Target, 6-carboxy-5,6,7,8-tetrahydropterin synthase from Vampirovibrio: MIKTDIMFEVMVEKHFASAHHLLNYKGKCENPHGHNYVVQVWAKGETLDKANIAYDFSNLKDALKVVVDDLDHCDLNEHRDFKGESPSAEFIARYIYQQIKPDVPGLFKTVVYETPTQCAVYYE

Starting design, an 84-residue minibinder: GPLANLSDAERQAFSERLAPVLRPALAELAERLGEEGRRRVDTMAFLVLARRFIERNPDEGVNYDDPEQVADFLEEHYPEIERQ

Predicted starting complex, target first:
Amino acid sequence: MIKTDIMFEVMVEKHFASAHHLLNYKGKCENPHGHNYVVQVWAKGETLDKANIAYDFSNLKDALKVVVDDLDHCDLNEHRDFKGESPSAEFIARYIYQQIKPDVPGLFKTVVYETPTQCAVYYE
Amino acid sequence: GPLANLSDAERQAFSERLAPVLRPALAELAERLGEEGRRRVDTMAFLVLARRFIERNPDEGVNYDDPEQVADFLEEHYPEIERQ
Repeated sequence: MIKTDIMFEVMVEKHFASAHHLLNYKGKCENPHGHNYVVQVWAKGETLDKANIAYDFSNLKDALKVVVDDLDHCDLNEHRDFKGESPSAEFIARYIYQQIKPDVPGLFKTVVYETPTQCAVYYE
Repeated sequence: GPLANLSDAERQAFSERLAPVLRPALAELAERLGEEGRRRVDTMAFLVLARRFIERNPDEGVNYDDPEQVADFLEEHYPEIERQ
């Protein structure tokens, strides 16, 4: 019997805020609108388990939480894993993908919204 | 040491080398721990924390192709991994 290539995709989402602010000479932070990120990670599977689940949302959430919590309220320009690279939405999307993929084989893309209407997508 | 200053490509290769070893190593660690520790180690969160800890704090004396040596390393550093 020829197997139909049916793919299920699941997504979990987490928000984080960069603590990235260049303090002016008065110690004030920059405009608060620039660094609220929304991150989605997408995993896929071909089959459903006994509970009709293609991929466990809880495991995907846990993996994303570990990586995102390390970025939350952090100056990304100073983050040791960014090593002074500009923290563009593209760079962040690739970073998160690479940090999760080894532990989540079904992961196939990461989406990072820099604003509600602007995102970058990383996939391999 | 050399593992502490990996390029992005070298880090990715190390992650790929480590991936097939990490689950067996955590299974070994789980057998060594009491019931509460075993439940913690059997989570996706701990698996991700452990891999990231190894990549950030590599020990060049550990054979990372050997699940028992990785389990030994993770057991030694269990408190630091939990603090992440």

The site is mostly helical. One stretch of the target presents N59, D62, A63, V66, V67 and D70, another presents Y95, Q98, Q99, P102 and D103, and R80, D81, K83, V104 and E124 also contribute. Small hydrophobic surfaces thus sit among polar and charged groups.

Every structure and binding outcome here is computed rather than measured. All replacements are in the binder, and each variant is compared with the parent sequence, meaning the best design so far.

## Variant 1: M44A+R56M

Q: On binder helix 3, M44 lies against target N59, D62 and A63, while R56 forms salt bridges with target D70 and D81 beside R80. Would M44A+R56M change how the binder binds?

A: Yes, it is predicted to bind far more weakly. No reliable bound structure emerges. Alanine offers less surface and methionine cannot form salt bridges, so either replacement could be responsible.

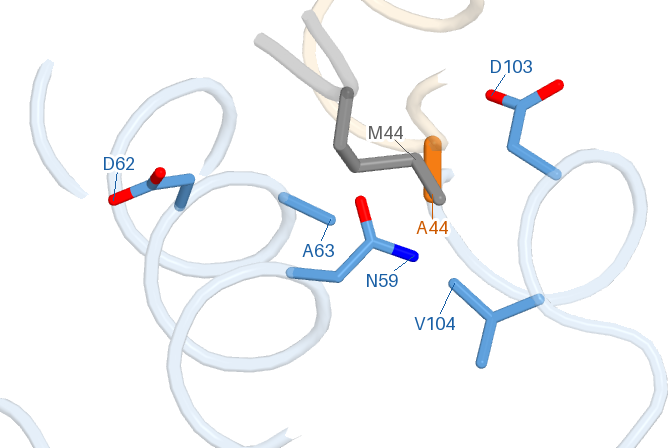
M44A near target N59, D62, A63, D103 and V104, with the old side chain gray, the new one orange and target residues blue. Each close-up shows one of several predicted models, with close polar atoms joined by dashes; only those that persist from model to model count as bonds in the text.

## Variant 2: L49R

Q: Binder L49, also on helix 3, rests on target V66. Frankly, is L49R bad news for binding?

A: No, good news: predicted binding rises, and L49R enters the parent sequence. Arginine still rests on target V66, and binder R52 gains a hydrogen bond to target Y95. Its long stem probably preserves the packing while its charge suits an acidic neighbourhood.

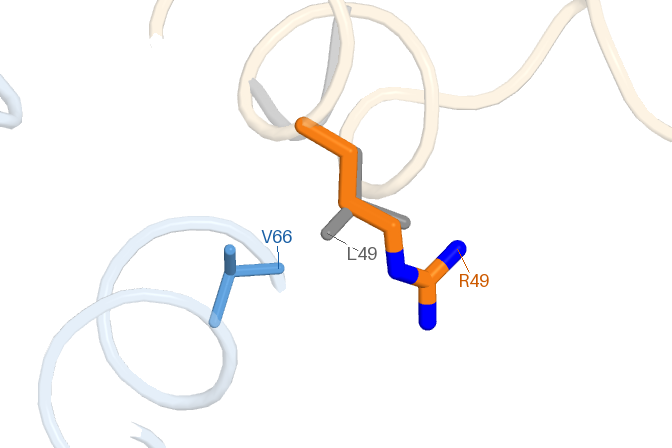
L49R beside target V66.

## Variant 3: P79E

Q: Binder P79, on helix 4, makes no lasting contact with the target. With P79E, would the binder hold on more firmly?

A: No, it is predicted to hold about as firmly as before, so the parent sequence stays. Glutamate makes no lasting contact either, which likely explains the indifference.

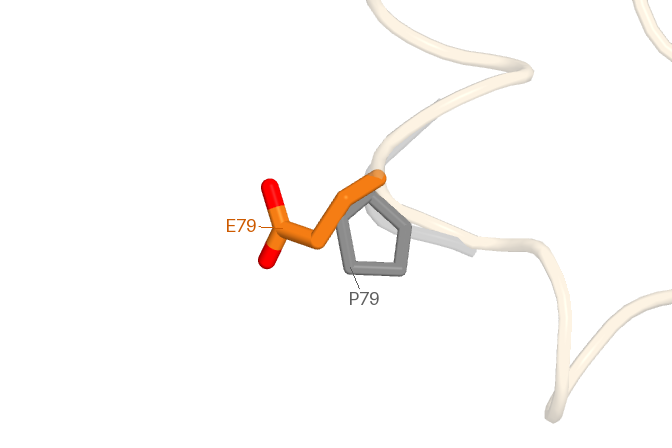
P79E, with no target residue near enough to draw.

## Variant 4: V48L+E60R

Q: Binder V48, on helix 3, fits against target A63, V66 and D103, while binder E60 sits in a loop without steady contact. After V48L+E60R, how well does this binder bind?

A: Probably far less well, the prediction says. Leucine touches the same residues and R60 stays unengaged, but binder R52 loses its packing against target V67. A larger side chain in a snug space may displace the helix, although an effect of E60R cannot be excluded.

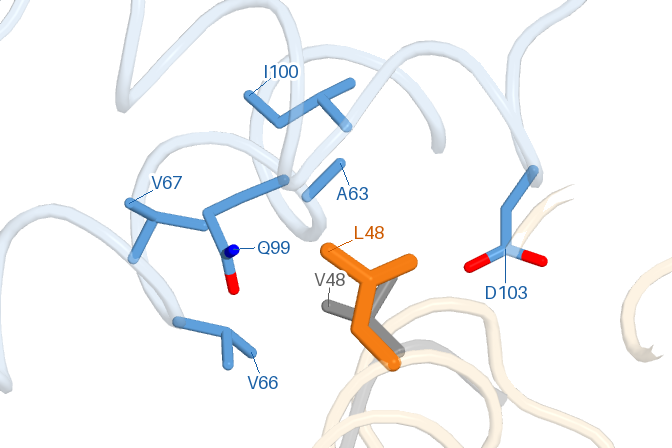
V48L among target A63, V66, V67, Q99, I100 and D103.

## Variant 5: R49K+E82A

Q: Binder R49 leans on target V66, and binder E82, on helix 4, has no regular target partner. Would you keep R49K+E82A or drop it?

A: Either way, since predicted binding hardly shifts; the parent sequence stays. Lysine keeps the contact and A82 makes none. The hydrogen bond from binder R52 to target Y95 disappears, suggesting that a long, positive side chain at 49 matters more than that bond.

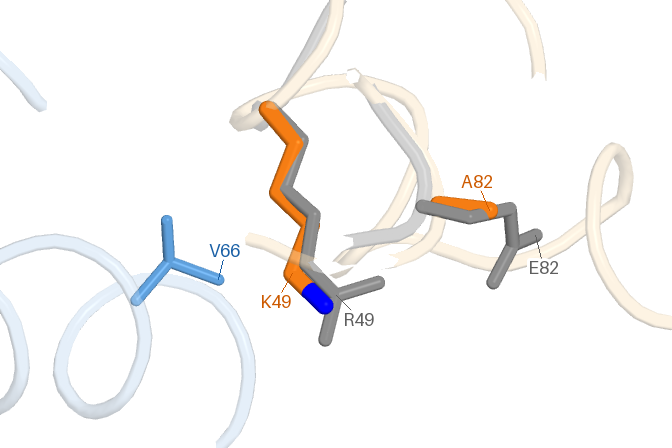
R49K+E82A, with target V66.

## Variant 6: E55V+P79E

Q: Binder E55, on helix 3, only grazes target Q99, and binder P79 is away from the interface. What is the expected outcome of E55V+P79E?

A: Improved binding is expected, and both replacements join the parent sequence. Neither new residue contacts the target steadily, but binder Q12 gains a hydrogen bond to the backbone of target Q98. P79E alone is neutral, which points to E55V, by itself or in combination. Removing a negative charge near an acidic surface may help, though the local contacts do not explain the gain.

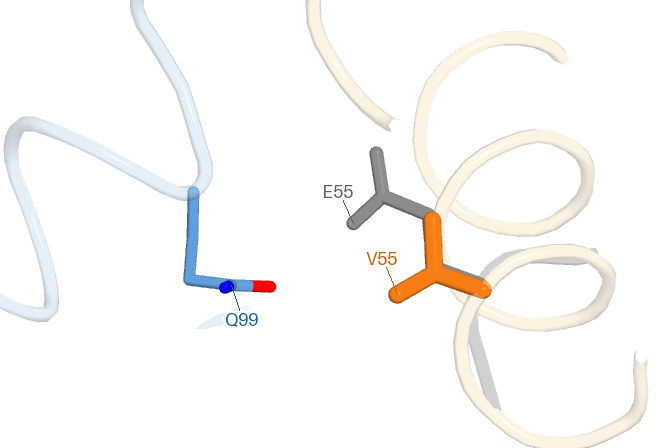
E55V near target Q99.

## Variant 7: L47M

Q: Binder L47, on helix 3, sits against target D103. Would L47M leave the binder binding any differently?

A: No, essentially no differently in the prediction, and leucine stays. Methionine makes the same contact, so one hydrophobic side chain apparently serves as well as the other.

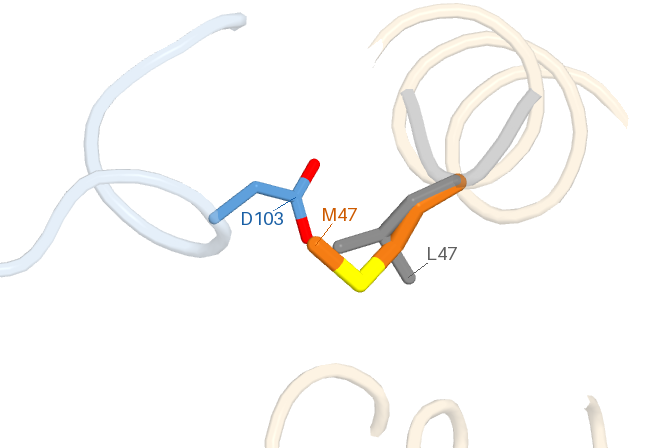
L47M beside target D103.

## Variant 8: L47K+V48H

Q: Binder L47 and V48 both touch target D103, and V48 also meets target A63 and V66. Is L47K+V48H bad news?

A: Yes, predicted binding suffers badly, and the binder has no dependable placement. Bulky, polar histidine may fit poorly where valine sits, consistent with the variant carrying V48L. Neither variant isolates position 48, however, and lysine may contribute.

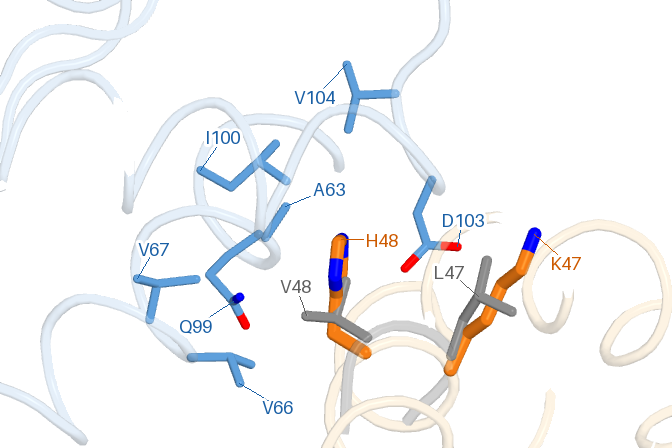
L47K+V48H, with target residues including A63, V66 and D103.

## Variant 9: M44R+R52D

Q: Binder M44 now touches target N59, D62, A63, D103 and V104. Binder R52 forms a salt bridge with target D70, hydrogen bonds with Y95 and Q99, and lies against V67 and Q99. Given M44R+R52D, would the binder hold more firmly?

A: No, far less firmly by prediction, with no trustworthy complex to inspect. Aspartate would face target D70 with a like charge, and arginine would put a charge on a partly hydrophobic patch. Both are plausible causes.

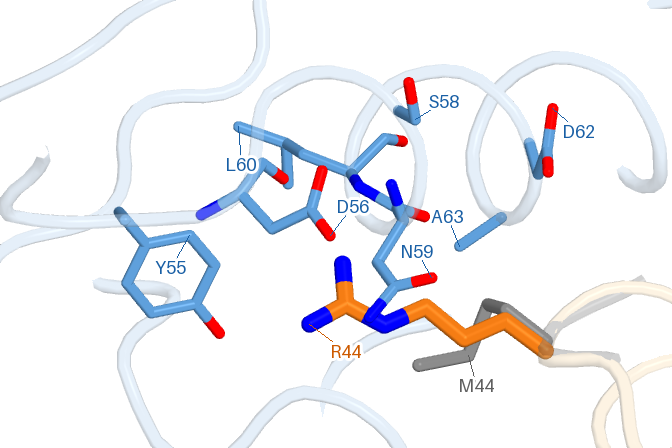
M44R laid onto the parent sequence's pose, with target residues including D56, N59, D62 and A63.

## Variant 10: L47K+R51K

Q: Binder L47 touches target D103. Binder R51, a helical turn away, forms a salt bridge with that aspartate, lies against it and target P102, and hydrogen bonds to the backbone of target Q99. After L47K+R51K, how well does the binder bind?

A: It is predicted to bind far less well. K47 still touches target D103, and K51 keeps the salt bridge and hydrogen bond but loses the packing. Arginine's broad, flat end may supply something that charge alone cannot, although L47K could share the blame.

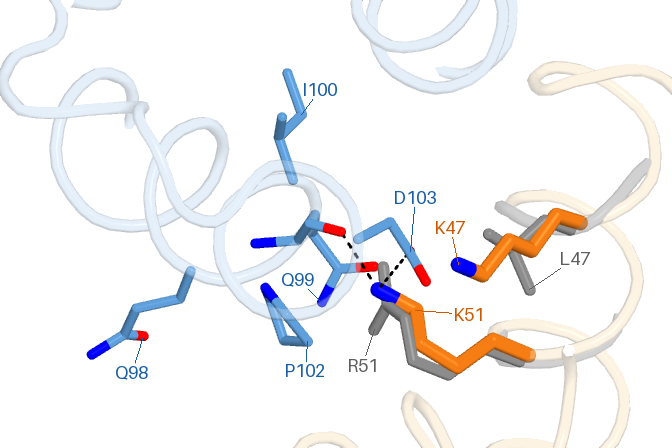
L47K+R51K near target Q98, Q99, I100, P102 and D103.

## Variant 11: R40L+R52L

Q: Binder R40, on helix 2, has no steady target contact, whereas binder R52 engages target V67, D70, Y95 and Q99. Would you keep R40L+R52L or drop it?

A: Drop it; predicted binding suffers. L40 remains unengaged, and L52 merely brushes target V67 and Q99. Losing the salt bridge and hydrogen bonds at 52 is the likelier cause, though it is not tested separately.

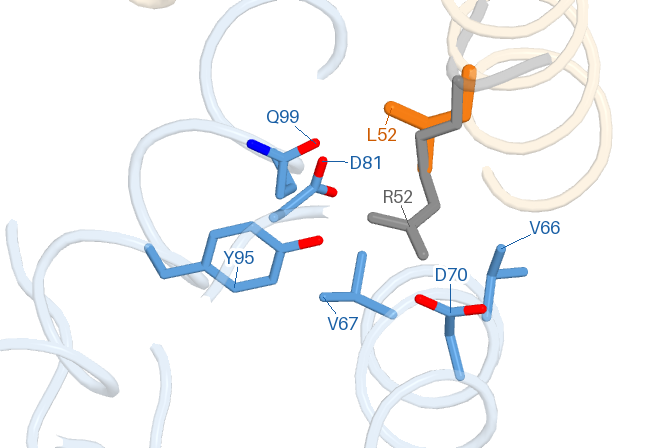
R52L among target V66, V67, D70, D81, Y95 and Q99.

## Variant 12: R51Q

Q: Recall that binder R51 engages target P102, D103 and the backbone of Q99. What is the expected outcome of R51Q?

A: Greatly diminished binding is expected, and no convincing bound arrangement appears. This single replacement isolates position 51. Glutamine can donate hydrogen bonds, but it is shorter and neutral, so the missing charge and reach probably account for the loss.

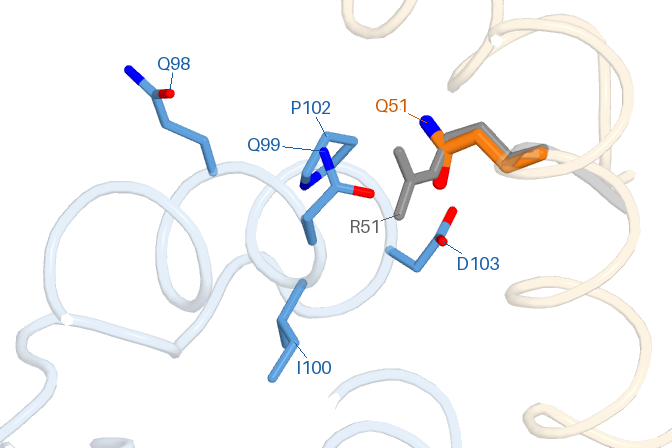
R51Q laid onto the parent sequence's pose, near target Q98, Q99, I100, P102 and D103.

## Variant 13: R56E

Q: Binder R56 bridges to target D70 and D81. It also touches target R80, with a backbone hydrogen bond, despite their like charges. Would R56E make the binder bind any differently?

A: Yes, far more weakly, as modelled. Glutamate forms a salt bridge with target R80 but sits near the negative D81, which now pairs with binder R11. These new pairings apparently cannot make up for arginine's hold on the acidic residues.

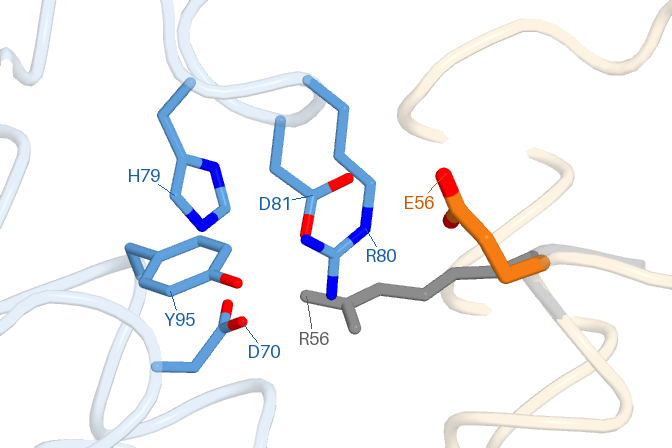
R56E among target D70, H79, R80, D81 and Y95.

## Variant 14: S15D

Q: On binder helix 1, S15 lightly touches target P102. Honestly, is S15D bad news for binding?

A: Yes, computed binding suffers. Aspartate only skims target Q98 and P102, while binder Q12 loses its hold on Q98 and binder A19 leaves P102. A charge without a partner may push this helix away from the surface.

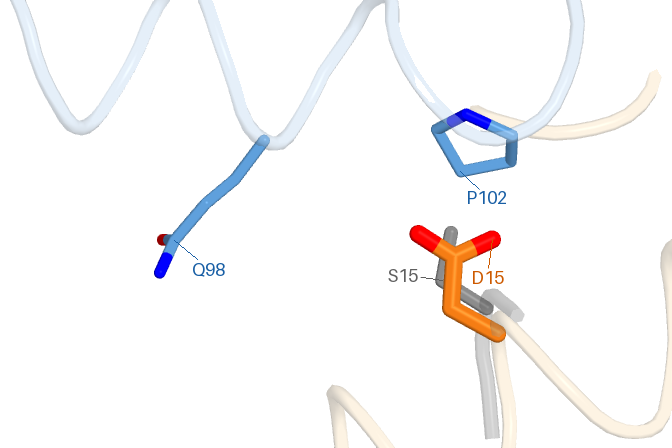
S15D near target Q98 and P102.

## Variant 15: R11E+Q12Y

Q: On the same helix, binder R11 lies near the like charge of target K83, and binder Q12 touches target Q98 and hydrogen bonds to its backbone. With R11E+Q12Y, would the binder hold more firmly?

A: Yes, more firmly by prediction, and both enter the parent sequence. E11 forms a salt bridge with target K83. Y12 lies against target Q98, P102 and E124 and hydrogen bonds to E124. Binder L6 also gains a backbone hydrogen bond to target K83, and binder S15 settles against target P102. Turning repulsion into attraction and adding an aromatic surface could both help.

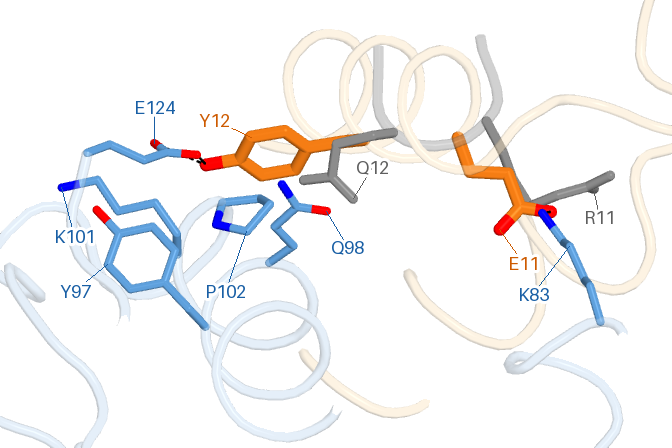
R11E+Q12Y with target K83, Y97, Q98, K101, P102 and E124.

## Variant 16: M44L+L47R

Q: Binder M44 covers target N59, D62, A63 and V104, and binder L47 meets target D103. After M44L+L47R, how well does the binder bind?

A: About as well as before in the prediction, so the parent sequence stays. L44 touches target N59, A63, D103 and V104, and R47 touches D103 without a salt bridge. Binder A45 gains target D62 while binder V48 loses A63, so the small shifts may balance. Tolerance of a positive charge at 47 also hints that V48H and R51K drive the losses seen alongside L47K.

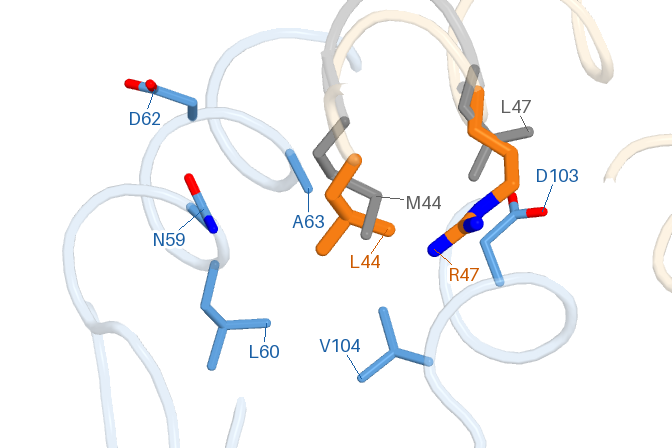
M44L+L47R near target N59, L60, D62, A63, D103 and V104.

## Variant 17: Y12A

Q: Binder Y12 spreads over target Q98, P102 and E124, with a hydrogen bond to E124. Would you keep Y12A or drop it?

A: Drop it; predicted binding falls sharply. Alanine makes no steady contact, and binder S15 loses its packing against target P102. The tyrosine likely anchors helix 1, although this does not tell us how much R11E contributes.

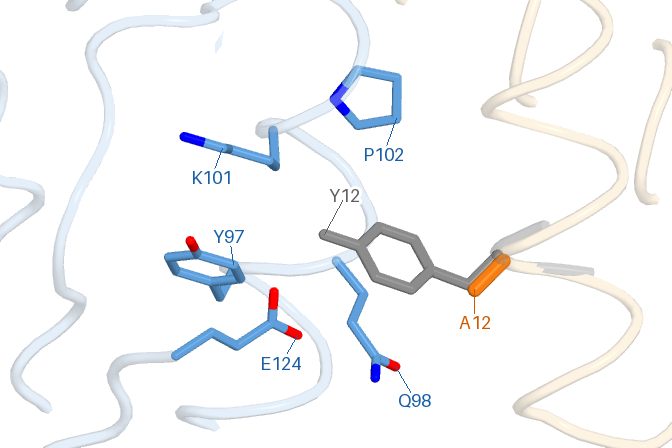
Y12A near target Y97, Q98, K101, P102 and E124.

## The resulting design

The best design carries R11E+Q12Y+L49R+E55V+P79E and is predicted to bind far better than the start, with a confidently modelled interface.

Final sequence: GPLANLSDAEEYAFSERLAPVLRPALAELAERLGEEGRRRVDTMAFLVRARRFIVRNPDEGVNYDDPEQVADFLEEHYEEIERQ

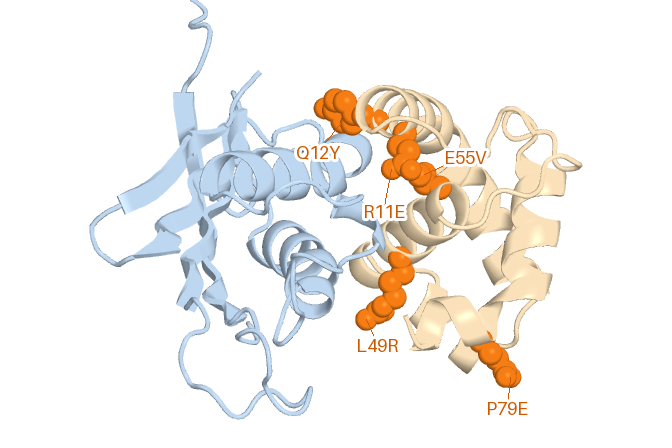
The whole final complex, with the target pale blue, the binder pale orange and side chains that differ from the start as orange spheres.

## What this target wants

The predictions favor a helix that presents arginines to the target's acidic residues: binder R51 to target D103, R52 to D70, and R56 to D70 and D81. Single replacements support R51 and R56, while the evidence for R52 comes from paired ones. Around them, the favored binder has a sizeable hydrophobic residue at 44, a compact valine at 48, and arginine or lysine at 49 against target V66. Position 47 is more permissive, and valine appears preferable to glutamate at 55.

On binder helix 1, the predictions favor tyrosine at 12 against target Q98, P102 and E124, small uncharged residues at 15 and 19 over P102, and acidic residues at 8 and 11 facing target K83, though 8 and 19 are never varied.

They disfavor removing or reversing the charge of the central arginines, placing aspartate at 15, and trimming 12 to alanine. With less certainty, they also disfavor lysine at 51 and extra bulk at 48.